A helical minibinder against a LAGLIDADG homing endonuclease

The starting design is a 69-residue minibinder that lays two helices across strands and loops of its target, a LAGLIDADG homing endonuclease from Mesangiospermae.

The target sequence, possibly a single domain of the protein: MALVIPEELKAKAEVWYGDEKGQERISFFLREVEMPNGLLPVKDIIECGFVEECGFVWVKQKKKVEHKFEKIGRQVSYGTEISAYVEKHKIRKLTGVKVKELLLWVNLAEIYAADPLAERITFKIPSGLSKTFPARHS

The starting binder: DYSNLSYEDAKFYRELNYEELSAIEDALENGEDISEEDIKELKRMKKIVEKALAEVKRRIEKFEKEQNQ

Co-folded model of the target and the binder:
């Protein structure tokens, strides 16, 4: 399903174009919410946006990216259109990202940190199942 | 826990849970080279998703009854 951004949100958004600027902005957003910088390994960004009032972000990239987090043994798929609401230590209502679980590609709904240093990151799927991994031990 | 979801968020999670259930059922029906342990875990996941769907459906029904009153 193509990402449809409500016109009200788009009117309030700051928008950036191109891969270099997009990568810089994504890194900035992850740092500002105190999340590890490698969580969104998107490539060839066309556009990204941010609505400060509510924390809504989106990213459009040229092609789907599959990434394996080697130290935790998990494959994650990042679609061409990704959106979420971000806040300190939490990415919620995530769309466009799937994790491979037991031969399945399952939508990832939330990513969050339970500890103040964000040393452990929890991936949560829609049904409520979650798994927690060390963020720095690669 | 869906107890504090808005109507729109509840519909969002219902759709995602249906997708998750469909993927599980397809793997159980059409999967090849699935170990006995994987089958056990897929069935466990299915029960969890079915409970989540029931809960979110009750949440949505409550909103829709309030809209009709």
């Amino acid at each position: 399903m193509a990402l449809v951004i409500p016109e009200e949100l788009k009117a309030k958004a700051e928008v950036w174009y191109g891969d270099e600027k997009g990568q810089e902005r994504i890194s900035f957003f992850l740092r500002e919410v105190e999340m590890p910088n490698g969580l969104l390994p998107v490539k060839d960004i066309i556009e990204c946006g941010f609505v400060e009032e509510c924390g809504f972000v989106w990213v459009k990239q040229k092609k789907k990216v599959e990434h394996k987090f080697e130290k935790i043994g998990r494959q994650v798929s990042y679609g061409t259109e990704i959106s979420a609401y971000v806040e300190k230590h939490k990415i919620r209502k995530l769309t466009g990202v799937k994790v491979k679980e037991l031969l399945l590609w399952v939508n990832l709904a939330e990513i969050y940190a339970a500890d103040p240093l964000a040393e452990r990151i929890t991936f949560k799927i829609p049904s409520g199942l979650s798994k927690t991994f060390p963020a720095r031990h690669s | 826990d869906y107890s504090n979801l808005s109507y729109e968020d509840a519909k969002f999670y219902r759709e995602l849970n249906y997708e998750e259930l469909s993927a599980i059922e397809d793997a159980l029906e059409n999967g090849e080279d699935i170990s006995e342990e994987d089958i056990k875990e897929l069935k466990r996941m299915k029960k969890i998703v079915e409970k989540a769907l029931a809960e979110v459906k009750r949440r949505i029904e409550k909103f829709e009854k309030e809209q009709n009153q």

On the binder's first helix, Asp9 forms a salt bridge with target Lys93, Phe12 rests against Lys93 and Thr95, and Tyr13, Leu16 and Asn17 gather around target Pro126. Further along, Glu19 hydrogen-bonds to target Asn107, and Glu20 to Ser127. The second helix brings Glu41, Leu42, Met45 and Ile48 against a nonpolar surface formed by target Leu102, Leu104 and Leu129.

All structures and outcomes described here come from computation, and none from experiment. Each step is compared with the parent, the best design up to that point, and its substitutions are carried forward only if it outperforms that parent.

The first step changes Asn17 to Phe in the binder's first helix, and the modelled interface deteriorates. The ring touches target Pro126 and Ser127 but cannot reproduce the amide's hydrogen bond to the Ser127 backbone. Binder Ile48 and Ala52 also lose contacts, suggesting that a small hydrogen-bond donor fits better here.

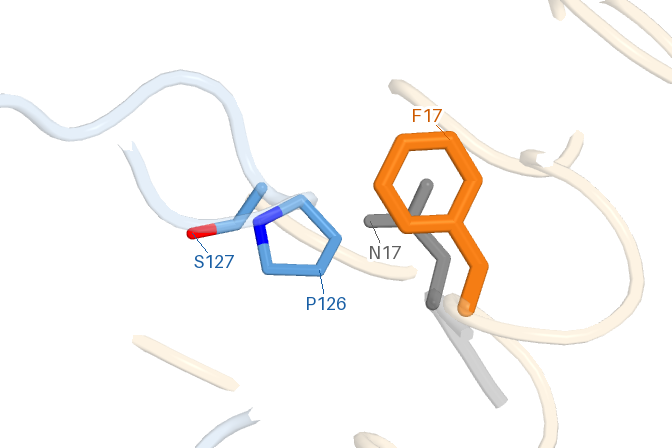
Asn17 to Phe beside target Pro126 and Ser127, with the old side chain gray, the new one orange and target residues blue. Only one of the repeated predictions is pictured each time, with dashes for its possible hydrogen bonds; the text counts only contacts that most of the models share.

Changing Leu42 to Arg in the second helix gives a far poorer predicted binder. Leucine lies against target Leu104, whereas the variant cannot be placed reliably on the target. A charge is probably hard to accommodate among these leucines.

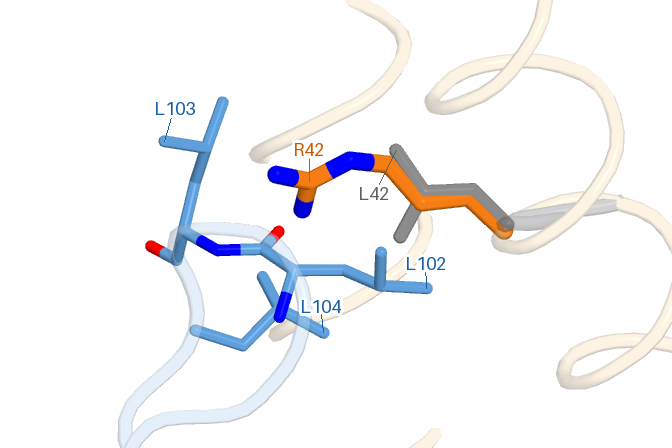
Leu42 to Arg, overlaid on the parent's pose, near target Leu102, Leu103 and Leu104.

With Leu42 to Met, predicted binding is essentially unchanged. The side chain moves from target Leu104 to Leu103, which binder Ile34 also reaches, while Glu20 and Met45 lose contacts. A flexible nonpolar residue seems an adequate substitute.

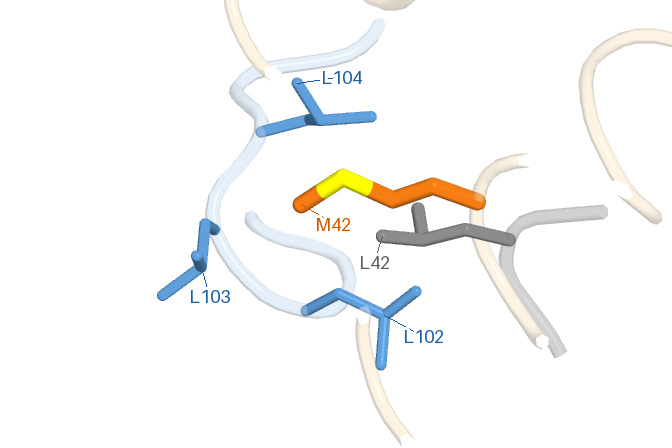
Leu42 to Met beside target Leu102, Leu103 and Leu104.

Glu20 to Gln, in the first helix, is expected to reduce affinity. Glutamine still meets target Val106 but gives up Ile125 and the hydrogen bonds to the backbone and side chain of Ser127. A new salt bridge from binder Glu19 to target Lys98 apparently does not offset these and other losses.

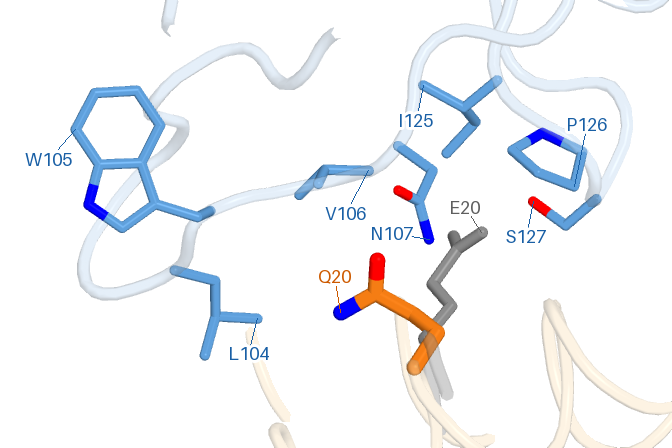
Glu20 to Gln with target Val106, Ile125 and Ser127.

Next door, Glu19 to Asn is predicted to bind worse. The shorter side chain loses its hydrogen bond to target Asn107 and only grazes Met1, while binder Glu20 releases target Ser127. Position 19 may need glutamate's reach, its charge or both.

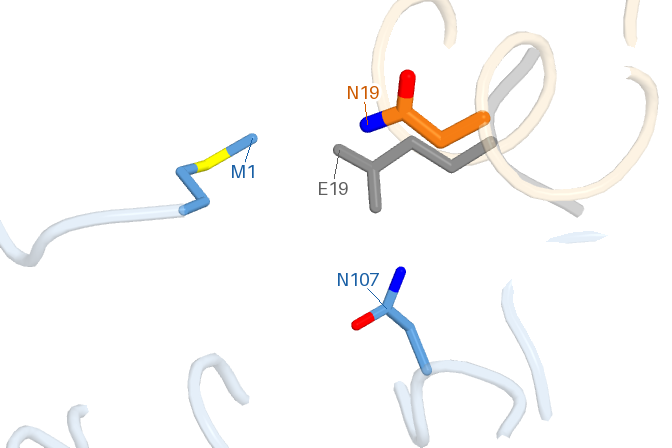
Glu19 to Asn with target Met1 and Asn107.

One turn along the helix, Ala23 to Tyr yields a poorer predicted binder. Alanine only brushes target Leu104; tyrosine hydrogen-bonds to Lys98, but binder Glu20 loses its bond to the side chain of target Ser127. The large ring may win its new contact at a neighbour's expense.

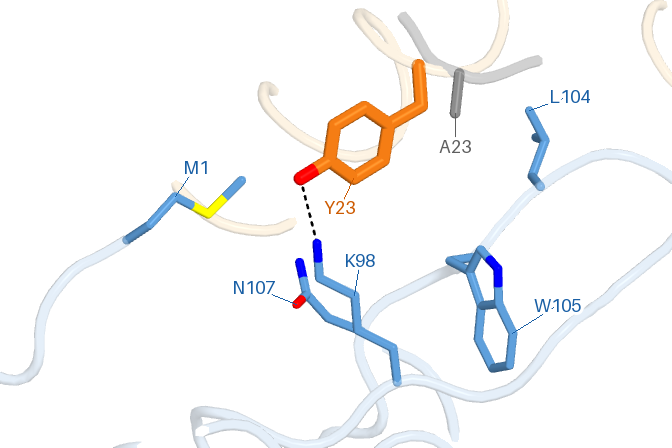
Ala23 to Tyr near target Lys98, Leu104 and Trp105.

When the first helix takes Phe12 to Tyr, the modelled interface improves. The ring stays against target Lys93, exchanges Thr95 for Leu94, and gains a hydrogen bond to the Leu94 backbone. The added hydroxyl probably anchors a ring that already fits. This variant becomes the parent.

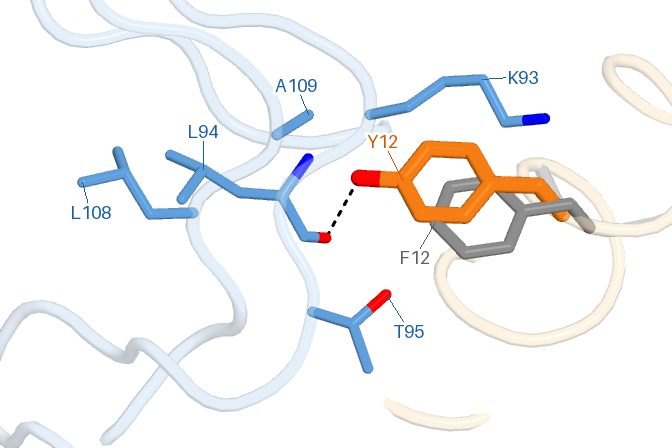
Phe12 to Tyr with target Lys93, Leu94 and Thr95.

Glu8 to Asp, near the start of that helix, leaves predicted binding about level. Either acid makes only glancing contact with target Lys93, so length seems to matter little here.

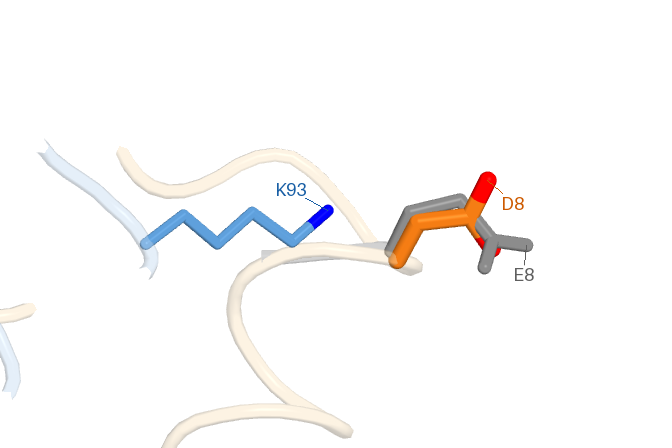
Glu8 to Asp beside target Lys93.

In the second helix, Asp38 to Tyr makes no appreciable difference to the modelled interface. Aspartate scarcely reaches target Leu102 and Leu103, whereas tyrosine lies against both and hydrogen-bonds to the Leu102 backbone. The contacts do not explain why this brings no gain.

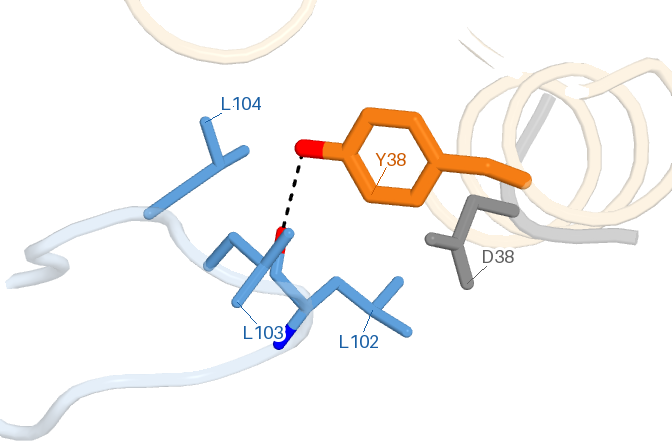
Asp38 to Tyr near target Leu102 and Leu103.

Combining Asp9 to Asn with Glu41 to Asp is expected to reduce affinity sharply. At position 9, the salt bridge to target Lys93 gives way to a hydrogen bond, while the shortened residue 41 still touches target Leu102. The lost charge pair is the likelier cause, although neither substitution is tested alone.

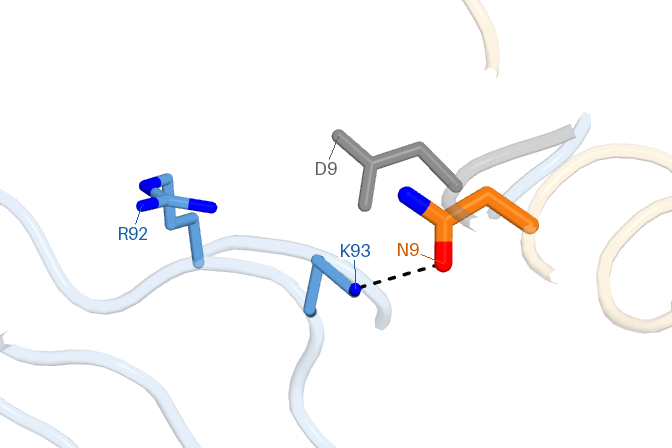
Asp9 to Asn with target Arg92 and Lys93.

Leu16 to Tyr together with Glu20 to Trp produces a far poorer predicted binder. In the parent, Leu16 sits against target Asn107 and Pro126, and Glu20 against Val106, Ile125 and Ser127. The variant has no dependable binding geometry. Crowding at the centre of the interface is plausible, but either ring could be responsible.

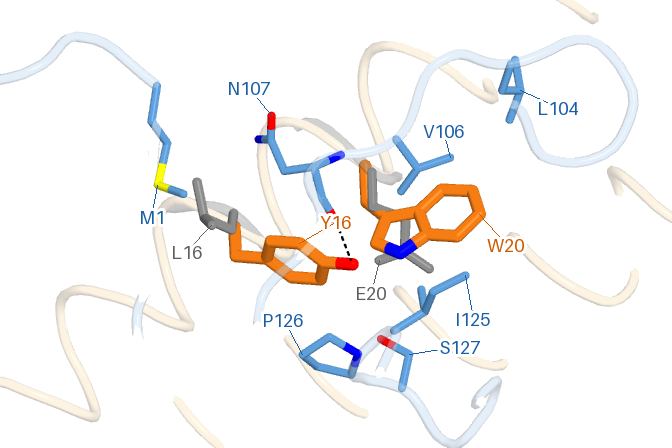
Leu16 to Tyr and Glu20 to Trp near target Val106, Asn107, Pro126 and Ser127.

With Asn17 to Asp and Leu42 to Met, the modelled interface deteriorates. Aspartate loses the hydrogen bond to the backbone of target Ser127 and hardly meets Pro126, while methionine keeps target Leu102 and trades Leu104 for Leu103. Since Met42 alone is neutral in an earlier parent, suspicion falls on aspartate, which lacks the amide's donor group.

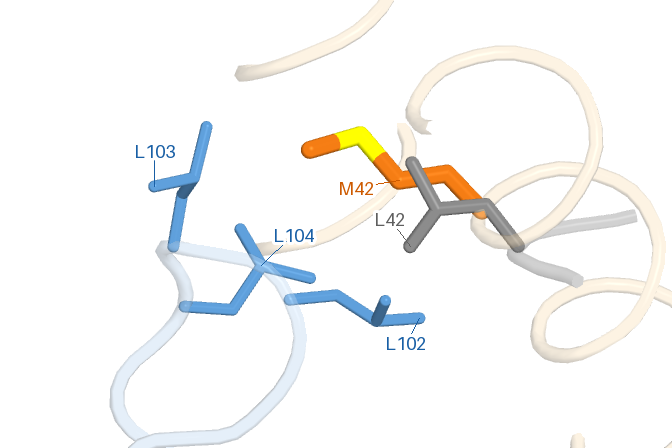
Leu42 to Met among target Leu102, Leu103 and Leu104.

Ile48 to Arg, in the second helix, is predicted to bind about as well as the parent. Contact with target Leu129 dwindles to a light touch on Ser127 and Leu129. Unlike position 42, this site accepts arginine, perhaps because the charge can stay in solvent.

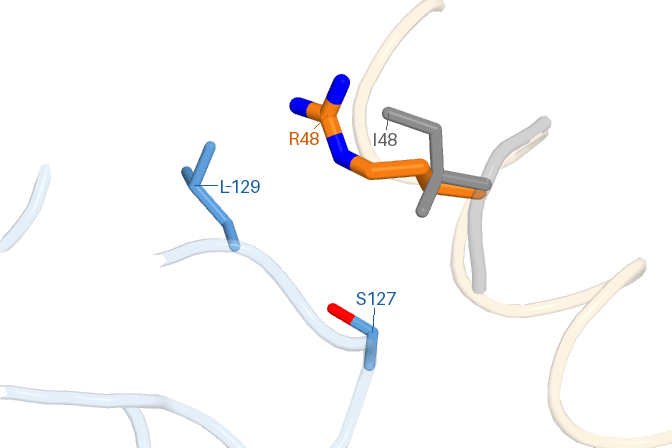
Ile48 to Arg with target Ser127 and Leu129.

Pairing Glu20 to Phe with Leu42 to Phe leaves expected affinity much the same. Phe20 forfeits the hydrogen bonds to target Ser127 but spreads over Val106, Ile125, Pro126 and Leu129, and Phe42 retains target Leu102 and Leu104. Nonpolar contact may compensate for the lost polar bonds, so a ring at position 20 is not in itself excluded.

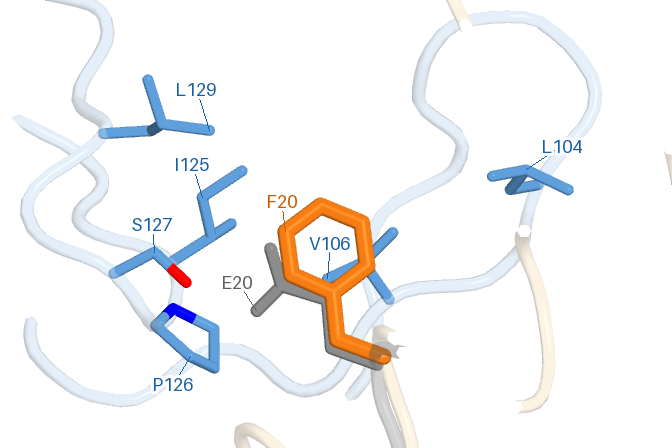
Glu20 to Phe with target Val106, Ile125, Pro126 and Leu129.

Glu15 to Ala and Ala23 to Asn, both in the first helix, give a better predicted binder. Position 15 has no lasting target contact before or after, and Asn23 merely skirts target Leu104 and Trp105. Elsewhere, binder Glu19 gains a salt bridge to target Lys98, binder Met45 shifts from target Leu102 to Val106, and some contact with target Ser127 is lost. The benefit appears indirect and cannot be assigned to either substitution. Both pass into the new parent.

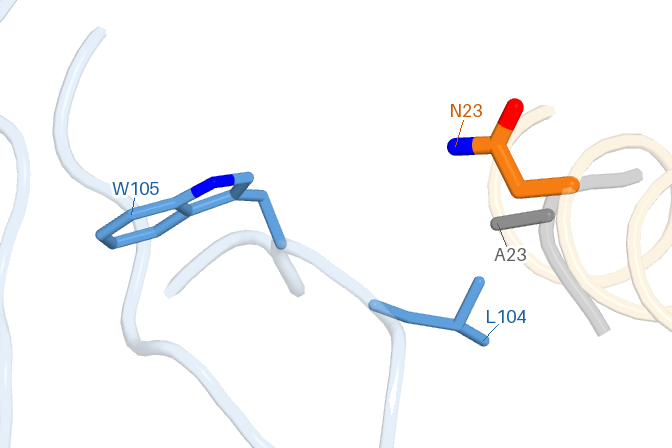
Ala23 to Asn beside target Leu104 and Trp105.

On this parent, Leu42 to Met has little effect on predicted binding. Methionine holds target Leu102 and again swaps Leu104 for Leu103, consistent with a patch that accepts several nonpolar shapes.

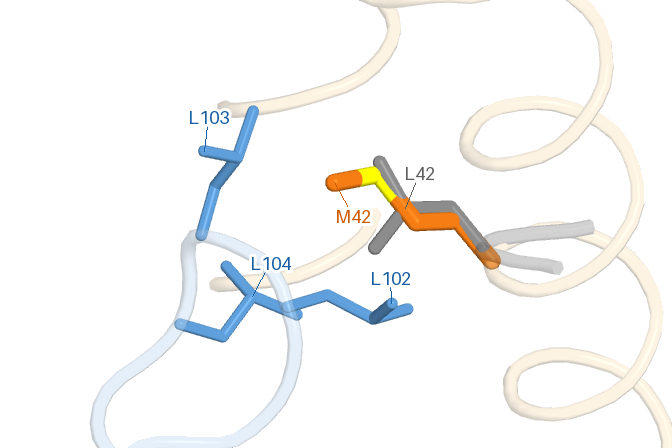
Leu42 to Met with target Leu102, Leu103 and Leu104.

Shortening Glu20 to Asp is expected to enhance affinity. The parent's glutamate by now contacts only target Val106. Aspartate keeps that contact and settles against Asn107, hydrogen-bonding to its backbone and side chain, so the shorter acid seems well matched to this strand. Binder Ala27 gains target Leu104 and Met45 returns from Val106 to Leu102, although binder Asp9 loses a salt bridge to target Arg92 and Tyr13 leaves target Ala109. Asp20 is carried forward.

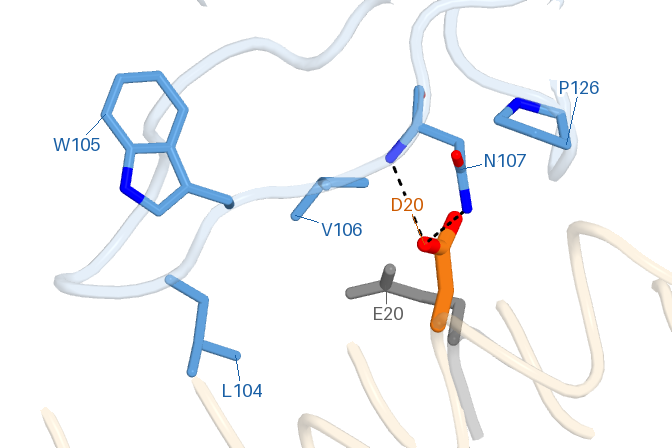
Glu20 to Asp with target Val106 and Asn107.

With Tyr12 to His and Asp38 to Glu, the design is predicted to bind far worse. Histidine hydrogen-bonds to target Thr95 but abandons the contacts with Lys93 and Leu94, including the backbone bond. Glu38 makes no stable contact where aspartate was already marginal. Losing tyrosine is the more probable cause, though the two effects are not separated.

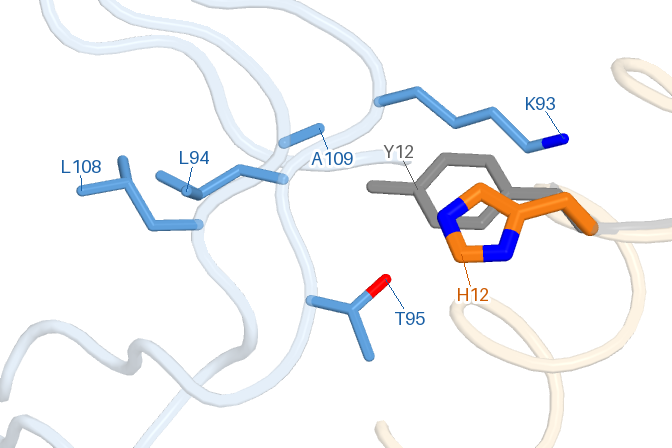
Tyr12 to His near target Lys93, Leu94 and Thr95.

The best design overall carries Phe12 to Tyr, Glu15 to Ala, Glu20 to Asp and Ala23 to Asn. It is a far better predicted binder than the starting design, and its interface is modelled with confidence.

Its sequence: DYSNLSYEDAKYYRALNYEDLSNIEDALENGEDISEEDIKELKRMKKIVEKALAEVKRRIEKFEKEQNQ

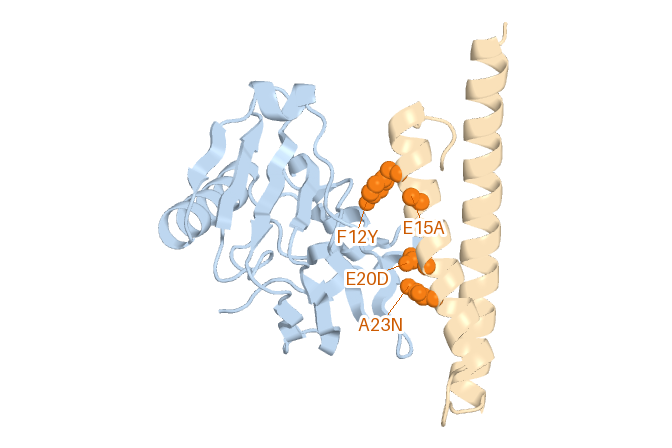
The final complex, with the target pale blue, the binder pale orange and the side chains that differ from the start as orange spheres.

Against this target, the predictions favor a first helix with precisely placed polar groups: an acid at binder position 9 for target Lys93, tyrosine at 12 for the Leu94 backbone, asparagine at 17 for the Ser127 backbone, glutamate at 19 for Lys98 and Asn107, and aspartate at 20 for Asn107. Binder Tyr13 and Leu16 cover target Pro126, while binder Ala15 and Asn23 are supported only as a pair. In the second helix, the predictions favor a nonpolar residue at 42, facing the target's Leu102 to Leu104 stretch, and allow more latitude at 38 and 48.

They argue against arginine at 42, aromatic rings at 17 or 23, and amides in place of the acids at 19 and 20. On the less direct evidence of paired substitutions, they also discourage neutralizing position 9, placing histidine at 12 or an acid at 17, and enlarging 16 and 20 together.